# Mutations at the interface of a minibinder against a DUF4258 domain

## The starting design and how it sits

The target is a DUF4258 domain-containing protein from Myxococcia, and the sequence used may be one domain of it. The binder is a 93-residue minibinder.

Target sequence: MDVTQPLKPPDARRLIGAILATGLVLLSDHAVKEMEKDDLDMGDALNVLRAGIVREPEWENGEWRYHVETPRMTFVIALESEATLVIVTAWRKKP

Starting binder sequence: NELVERIKKALEKLKEYFGGSGDAIDAIIERLEKAEDSPLMKKAEEKLAGISDEQLEEALKYIIEKKNTPPKGVSREEYQVLMQAFYQFAQNQ

A model of the two together, with the target as the first chain:
Amino acid sequence: MDVTQPLKPPDARRLIGAILATGLVLLSDHAVKEMEKDDLDMGDALNVLRAGIVREPEWENGEWRYHVETPRMTFVIALESEATLVIVTAWRKKP
Amino acid sequence: NELVERIKKALEKLKEYFGGSGDAIDAIIERLEKAEDSPLMKKAEEKLAGISDEQLEEALKYIIEKKNTPPKGVSREEYQVLMQAFYQFAQNQ
């Protein structure tokens, strides 16, 4: 699977699941700061990545990014490889 | 898996530190034992081979306190790998 190309949501969903099972989930410096502001931790991230809805890829800052979300939280990720994803930012959604 | 044993020892010590949470920590230890041979735990063992038992204990304390940044002496990657292993296996199921 070529992560340099945009993945449709079902393929991204599948790759995220594989990375959760055998790969690495990393936080960017920006994500750490944003998560701290909204009282989010790695447990929240892993839960949303496991169970959340994956949206269509968006080209941002020179890479394809994916919004993964539940009604309460959004995590934005980049798929760095078939074995690693990076959480770029996150926030609690407002009612 | 050597990392699982190191984590179990650290969590036993942290039961005294946190008080009152002994049953929850015991459940975490049981889940970690079941994950001992998982690919993620084996990768974590390799990534965390370079930290001391004292650094591991402090990092686990930080994780339980929900801190997203590592204590001194533990790199960001080491801490994030430990967080992933802890949350994926200690809290799941």

In the modelled complex, the binder met the target through its helix 3, its helix 5 and the loop between helices 4 and 5. On helix 3, binder P39 lay against target T22, while K43 bonded to the T22 backbone and rested on L24. In the loop, K66 formed a salt bridge with target D41, and N68 bonded to the backbone of L40.

Helix 5 supplied the longest stretch of contact. R76 paired with target D29. Q80 and Q84 ran along the target strand L24 to L27, combining side-chain contact with hydrogen bonds to the backbone. M83 and Y87 covered M42, with Y87 also touching G43, and Q88 bonded to the backbone of L20.

All structures and effects described here were computed by a prediction model, not measured, and may not reflect real binding. Each round was compared with the baseline, the best design up to that point.

## Round 1: T69R

Binder T69, in the loop before helix 5, only grazed target V32. The mutation T69R is predicted to be advantageous, and R69 became part of the baseline. The arginine lay along V32 and formed a salt bridge with target E36. The likely reason is charge: a long, positive side chain can reach and pair with an acidic residue that threonine left unused.

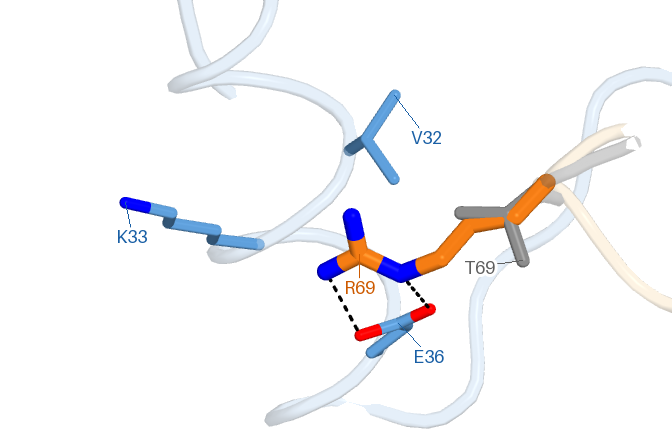
Close-up of T69R, with the old side chain in gray, the new one in orange and target residues V32, K33 and E36 in blue. Dashes in these pictures mark polar contacts in a single prediction; the discussion ignores those that don't recur across predictions.

## Round 2: Y87Q

Binder Y87, on helix 5, rested on target M42 and G43. Replacing it by glutamine, Y87Q, is predicted to be strongly damaging, and the baseline was kept. The model could not place this variant on the target with confidence, so no new contacts can be described. The loss of a broad aromatic ring, swapped for a smaller polar chain, probably accounts for the drop.

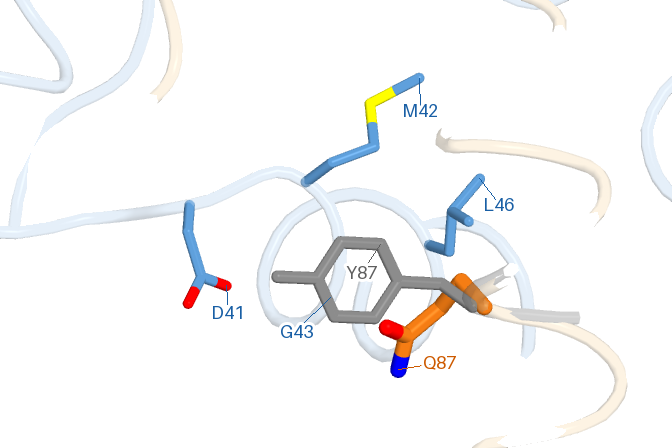
Close-up of Y87Q, with target residues D41, M42, G43 and L46.

## Round 3: Q84I

Binder Q84 sits mid-interface on helix 5. Its side chain hydrogen-bonded to the backbone of target G23 and V25 and also lay against L24 and V25. The mutation was Q84I. It is predicted to be strongly damaging, and the baseline did not change. Again the binder had no reliable placement. Isoleucine keeps some bulk but has no polar group in its side chain, so the two backbone hydrogen bonds could not be replaced, which is the likely cause.

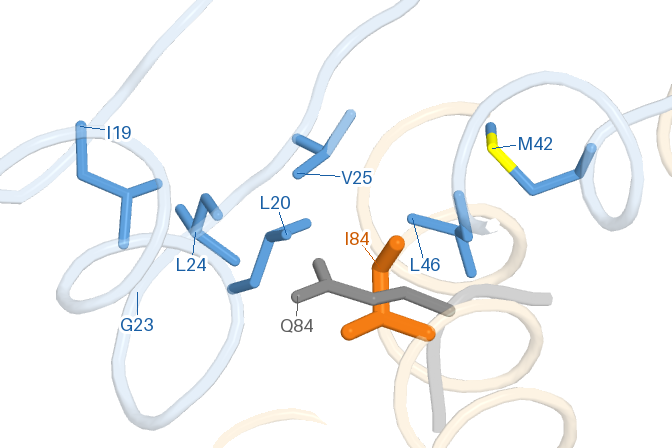
Close-up of Q84I, with target residues I19, L20, G23, L24, V25, M42 and L46.

## Round 4: L40W and K66N

Two mutations were made together. Binder L40, on helix 3, sat lightly beside target L20, A21 and G23, and became tryptophan. K66, in the loop, held its salt bridge with target D41 and became asparagine. The pair is predicted to be strongly damaging, and neither was kept. The model gave no dependable binding position. Tryptophan may be too large for the spot beside A21 and G23, and asparagine carries no charge to offer D41, but the round cannot separate the two effects.

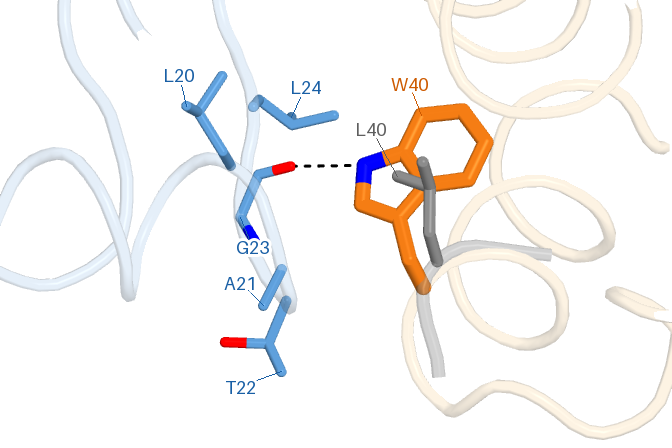
Close-up of L40W, with target residues L20, A21, T22, G23 and L24.

## Round 5: M83Q and Y87K

Both mutations fell on helix 5, where M83 and Y87 covered target M42 and Y87 also touched G43. Glutamine replaced the methionine and lysine the tyrosine. Together they are predicted to be strongly damaging, so the baseline stood. No trustworthy interface was produced. Two polar side chains probably make poor partners for the nonpolar M42, though the share of each mutation is unknown.

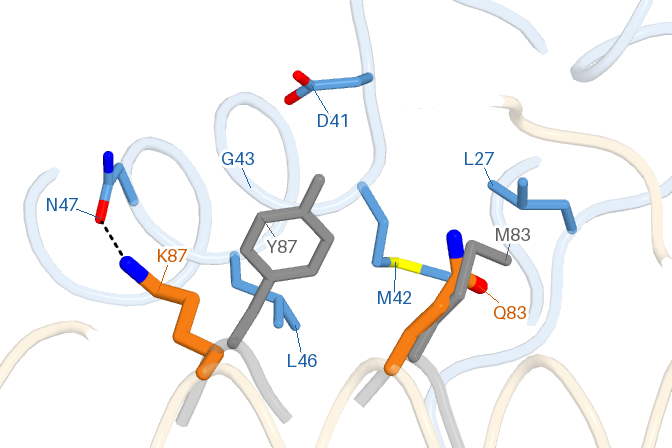
Close-up of Y87K and M83Q, with target residues L27, D41, M42, G43, L46 and N47.

## Round 6: L40H, R69K and Q80F

Three mutations were combined. L40 sat lightly beside target L20, A21 and G23. R69, from round 1, lay along V32 and paired with E36. Q80, on helix 5, touched L26 and L27 and hydrogen-bonded to the L27 backbone. The combination is predicted to be strongly damaging, and none of it was carried forward. The binder's position was left unresolved. One plausible contributor is Q80F, since phenylalanine's side chain cannot make the hydrogen bond to L27, but the histidine or the lysine could equally be responsible.

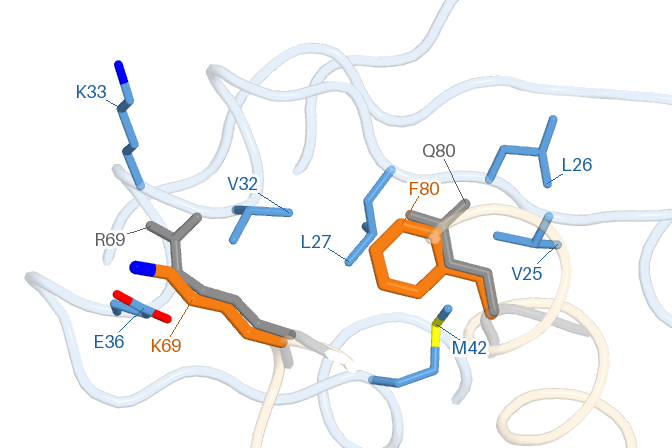
Close-up of Q80F and R69K, with target residues V25, L26, L27, V32, K33, E36 and M42.

## Round 7: K43Y and Q88D

Binder K43, on helix 3, bonded to the backbone of target T22 and rested on L24. Q88, near the end of helix 5, bonded to the backbone of L20. The mutations K43Y and Q88D, taken together, are predicted to be damaging, and the baseline was retained. Here the complex could be modelled. Y43 came only marginally near T22 and G23, and D88 had no lasting contact. K66 now lay against D41 and N68 bonded to the M42 backbone, but these gains did not compensate. Aspartate is shorter than glutamine, which may be why the bond to L20 was lost.

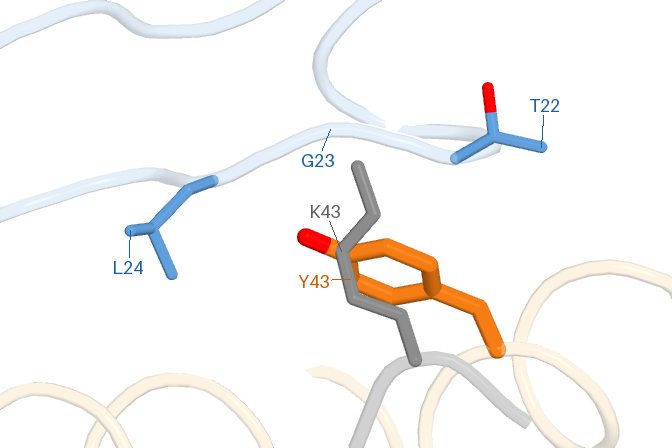
Close-up of K43Y, with target residues T22, G23 and L24.

## Round 8: K43E, Q80K and M83A

This round changed K43, with its contacts to target T22 and L24; Q80, which touched L26 and L27 and bonded to the L27 backbone; and M83, which covered M42. They became glutamate, lysine and alanine. The set is predicted to be strongly damaging, and the baseline held. The model offered no convincing placement. Alanine is much smaller than methionine and probably leaves M42 less well covered, yet nothing here isolates that loss from the other two changes.

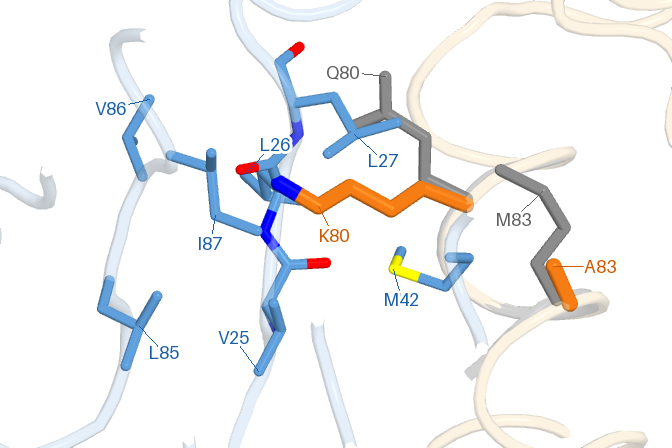
Close-up of Q80K and M83A, laid onto the earlier design's pose, with target residues V25, L26, L27, M42, L85, V86 and I87.

## Round 9: R69S, R76H and Q88F

R69 paired with target E36 and lay along V32. R76, at the start of helix 5, paired with D29 and bonded to the L27 backbone. Q88 bonded to the L20 backbone. They were replaced by serine, histidine and phenylalanine. The trio is predicted to be damaging, and the baseline was unchanged. S69 was left just brushing V32, and H76 had no stable contact. F88 did settle against L20 and A21, K66 against D41, and N68 and Q84 gained bonds to the backbone of M42 and I19. The missing salt bridges to E36 and D29 probably outweighed these gains.

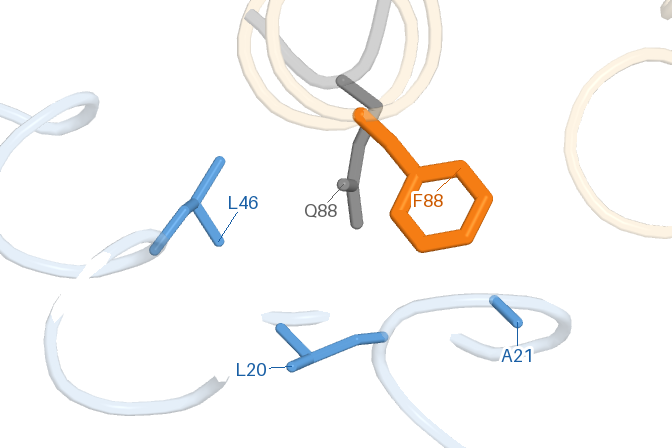
Close-up of Q88F, with target residues L20, A21 and L46.

## Round 10: V81P

Binder V81, on helix 5, made only slight contact with target L24. The mutation V81P is predicted to be advantageous, and P81 joined the baseline. The proline lay more fully against L24. Elsewhere N68 touched L27 and bonded to the M42 backbone, while K43 lost its bond to the T22 backbone. A nonpolar side chain suits L24, but valine is nonpolar too, and proline usually disfavors the middle of a helix. The contacts therefore explain the gain only in part.

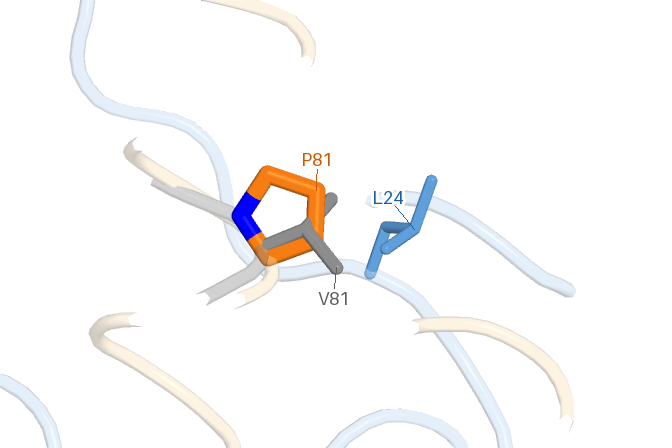
Close-up of V81P, with target residue L24.

## Round 11: K66R and R76K

Two positive residues were exchanged for other positive ones. In the current baseline, K66 came only slightly near target D41, and R76 paired with D29 and bonded to the L27 backbone. The pair is predicted to be advantageous, and both mutations were carried forward. R66 lay against D41 and formed a salt bridge with it. K76 kept the salt bridge with D29 but not the bond to L27. The new charge pairing at D41 is the likeliest source of the gain, although K76 was never tested alone.

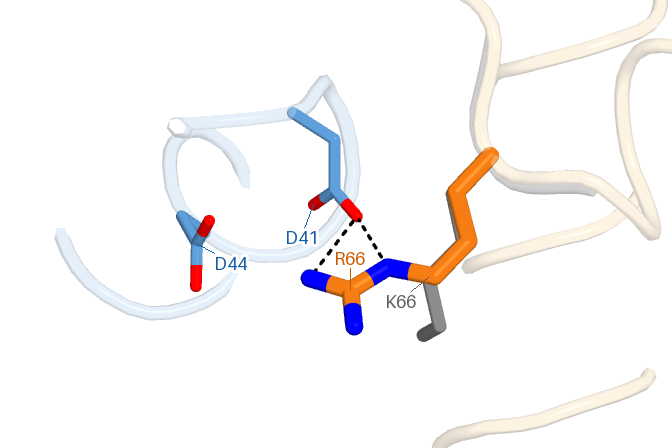
Close-up of K66R, with target residues D41 and D44.

## Round 12: N92D

Binder N92, in the loop at the end of the chain, had no stable contact with the target. N92D is predicted to be tolerated, with next to no change, and the baseline was left alone. D92 also made no lasting contact. The negative charge probably had little effect because nothing on the target engaged it.

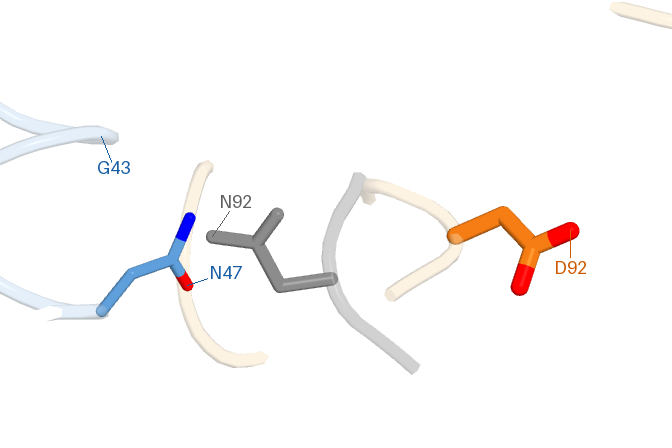
Close-up of N92D, with target residues G43 and N47.

## Round 13: Q84K

Q84 was changed again, this time to lysine. In the baseline its side chain bonded to the backbone of target G23 and V25 and lay against L24, V25 and L46. Q84K is predicted to be strongly damaging, and glutamine stayed. The model found no firm position for the variant. Lysine is polar but lacks glutamine's amide group, and it brings a charge next to nonpolar residues, a likely poor exchange.

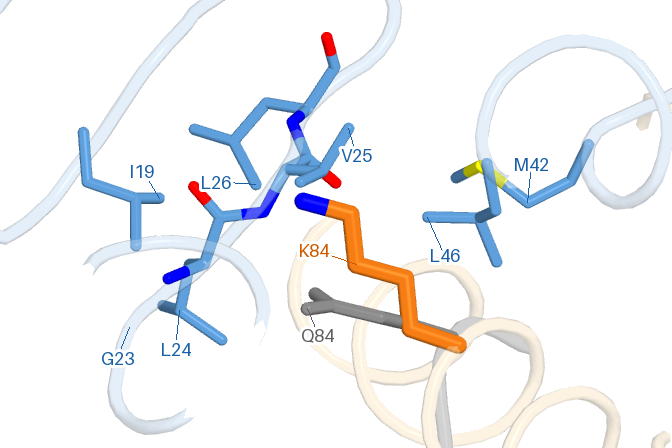
Close-up of Q84K, laid onto the earlier design's pose, with target residues I19, G23, L24, V25, L26, M42 and L46.

## Round 14: L40G, K43A and R66Y

L40 sat lightly beside target L20, A21, G23 and L24; K43 rested on L24; R66 lay against D41 and paired with it. They became glycine, alanine and tyrosine. The combination is predicted to be strongly damaging, and the baseline persisted. G40 retained a faint contact with A21, A43 reached nothing steadily, and Y66 still lay against D41 but without a salt bridge. Lost side-chain bulk on helix 3 and lost charge in the loop both fit the result, and their shares cannot be told apart.

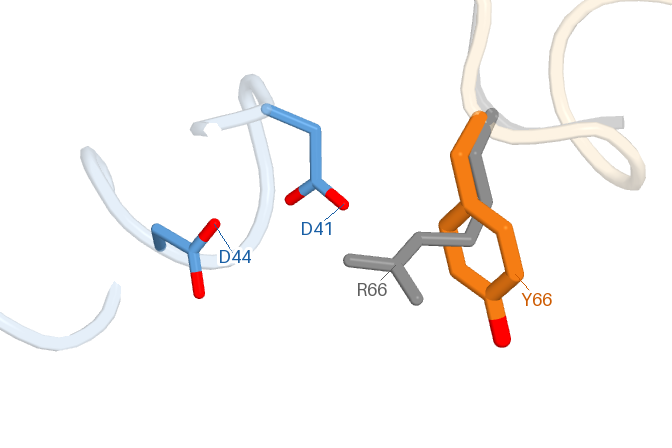
Close-up of R66Y, with target residues D41 and D44.

## Round 15: K43R, P81I and Q88L

K43 rested on target L24, as did P81. Q88 bonded to the L20 backbone and touched L46. The replacements were arginine, isoleucine and leucine. Together they are predicted to be damaging, and none was adopted. R43 only skimmed T22 and G23, I81 still lay against L24, and L88 had no steady contact. R66 gained a salt bridge and a backbone bond with D39, and Q84 a bond to the L20 backbone. Leucine's side chain cannot hydrogen-bond, so the loss at position 88 may have contributed.

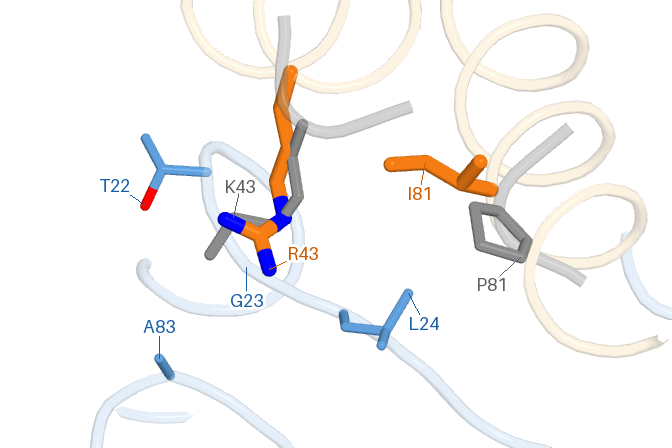
Close-up of K43R and P81I, with target residues T22, G23, L24 and A83.

## Round 16: N92A

N92, without stable target contact, was changed to alanine. N92A is predicted to be tolerated, leaving the design about level with the baseline, which was not replaced. A92 made no steady contact either. Removing a polar group that touches nothing would be expected to matter little.

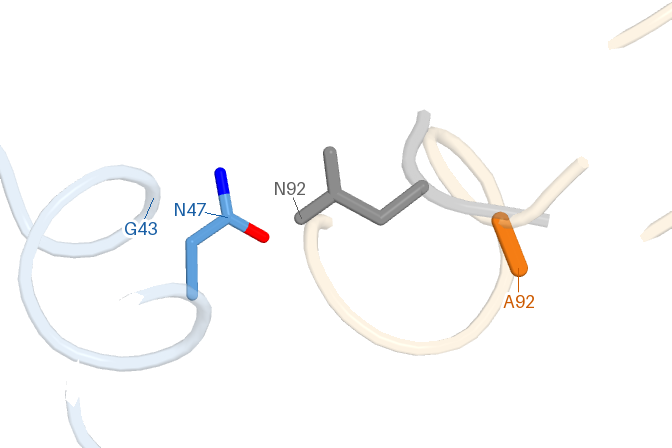
Close-up of N92A, with target residues G43 and N47.

## Round 17: L40E

This single mutation put glutamate in place of L40, which lay lightly beside target L20, A21, G23 and L24. L40E is predicted to be strongly damaging, and leucine remained. E40 kept only weak contact with L20 and A21. R66 gained a salt bridge and a backbone bond with D39, and Y87 a hydrogen bond with D41, without rescuing the design. A negative charge beside mostly nonpolar residues is the probable problem.

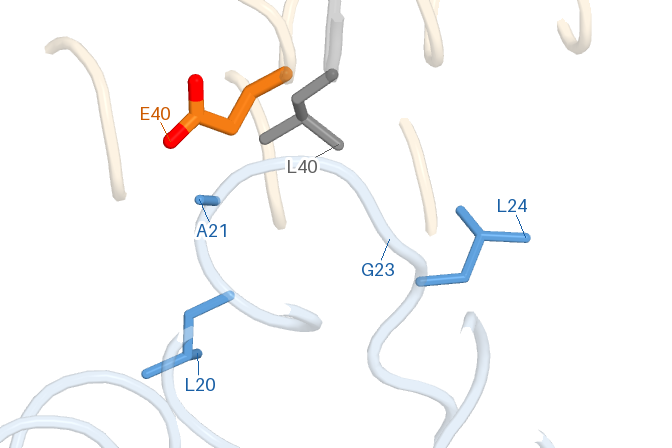
Close-up of L40E, with target residues L20, A21, G23 and L24.

## Round 18: N92R

N92, still free of steady target contact, became arginine. N92R is predicted to be tolerated, with no meaningful change, and the baseline continued. R92 of the binder found no lasting partner. Its length and positive charge probably went unused.

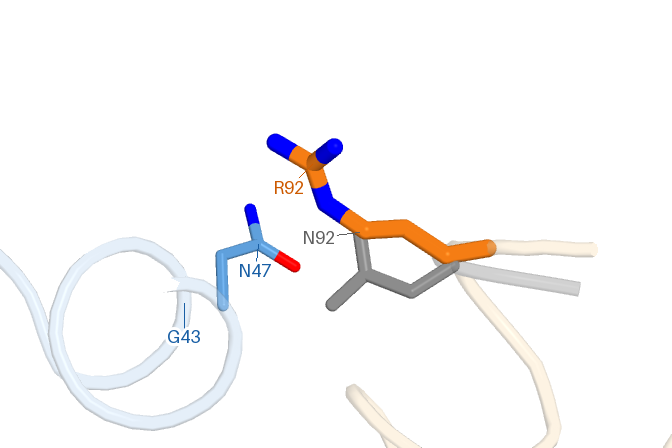
Close-up of N92R, with target residues G43 and N47.

## Round 19: E2K, A59S and N68V

E2, near the start of the chain, and A59, on helix 4, had no stable target contact. N68, in the loop, lay against target L27 and D41 and bonded to the backbone of L40 and M42. The three mutations together are predicted to be advantageous, and all entered the baseline. K2 and S59 still touched nothing steadily. V68 lay against E36 and D41, having given up both backbone bonds. R66 gained a salt bridge with D39 and Y87 a hydrogen bond with D41, while Q80 lost its contact with L26. The added charge pairing at D39 may have helped, but the contacts do not fully explain the gain or show which mutation mattered.

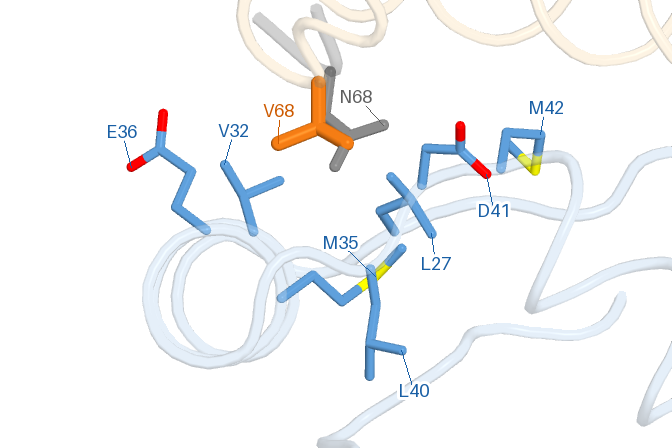
Close-up of N68V, with target residues L27, V32, M35, E36, L40, D41 and M42.

## The best design

The baseline after round 19 was the best design overall, and it is predicted to be far better than the starting one. It carries E2K, A59S, K66R, N68V, T69R, R76K and V81P.

Final binder sequence: NKLVERIKKALEKLKEYFGGSGDAIDAIIERLEKAEDSPLMKKAEEKLAGISDEQLEESLKYIIERKVRPPKGVSKEEYQPLMQAFYQFAQNQ

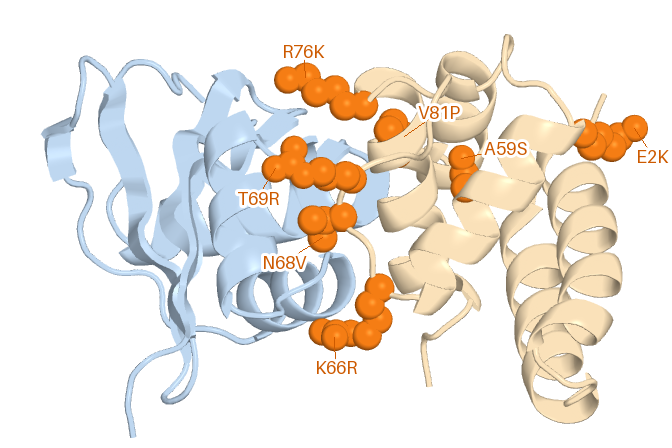
The whole final complex, with the target in pale blue, the binder in pale orange and the side chains that differ from the start as orange spheres.

## What this target wants from a binder

The predictions favor a helix that follows the target strand L24 to L27. Position 84 calls for glutamine, which combines backbone hydrogen bonds with contact to nonpolar neighbors; isoleucine and lysine each failed there alone. Position 87 favors tyrosine over M42 and G43: glutamine failed alone, and lysine failed alongside another change. Methionine at 83, and glutamine at 80 and 88, also appear worth keeping, but their replacements were tried only in combinations.

Position 40 favors leucine, a mid-sized nonpolar residue. Glutamate alone was strongly damaging, and tryptophan, histidine and glycine all appeared in failed combinations.

The target's acidic residues favor positive partners. Arginine at 69, facing E36, has the clearest support because it was tested alone. Arginine at 66 reaches D39, D41 and D44 in the final model, although it also lies near the target's own positive R92. Either arginine or lysine at 76 can pair with D29. Uncharged replacements at these three positions appeared only in losing combinations.

Some lessons are less certain. Proline at 81 helped alone, but that is no general license to put proline in helices. Valine at 68 arrived with two other mutations. Lysine at 43 outlasted several replacements, none tested alone, and its backbone bond was absent from improved designs. Position 92 accepted negative, small and positive side chains alike, so it offers freedom but little predicted gain.

What the predictions advise against is putting charge beside the nonpolar surface near L20 to L24, trading away side chains that bond to the target's backbone along helix 5, and leaving its acidic residues without a positive partner.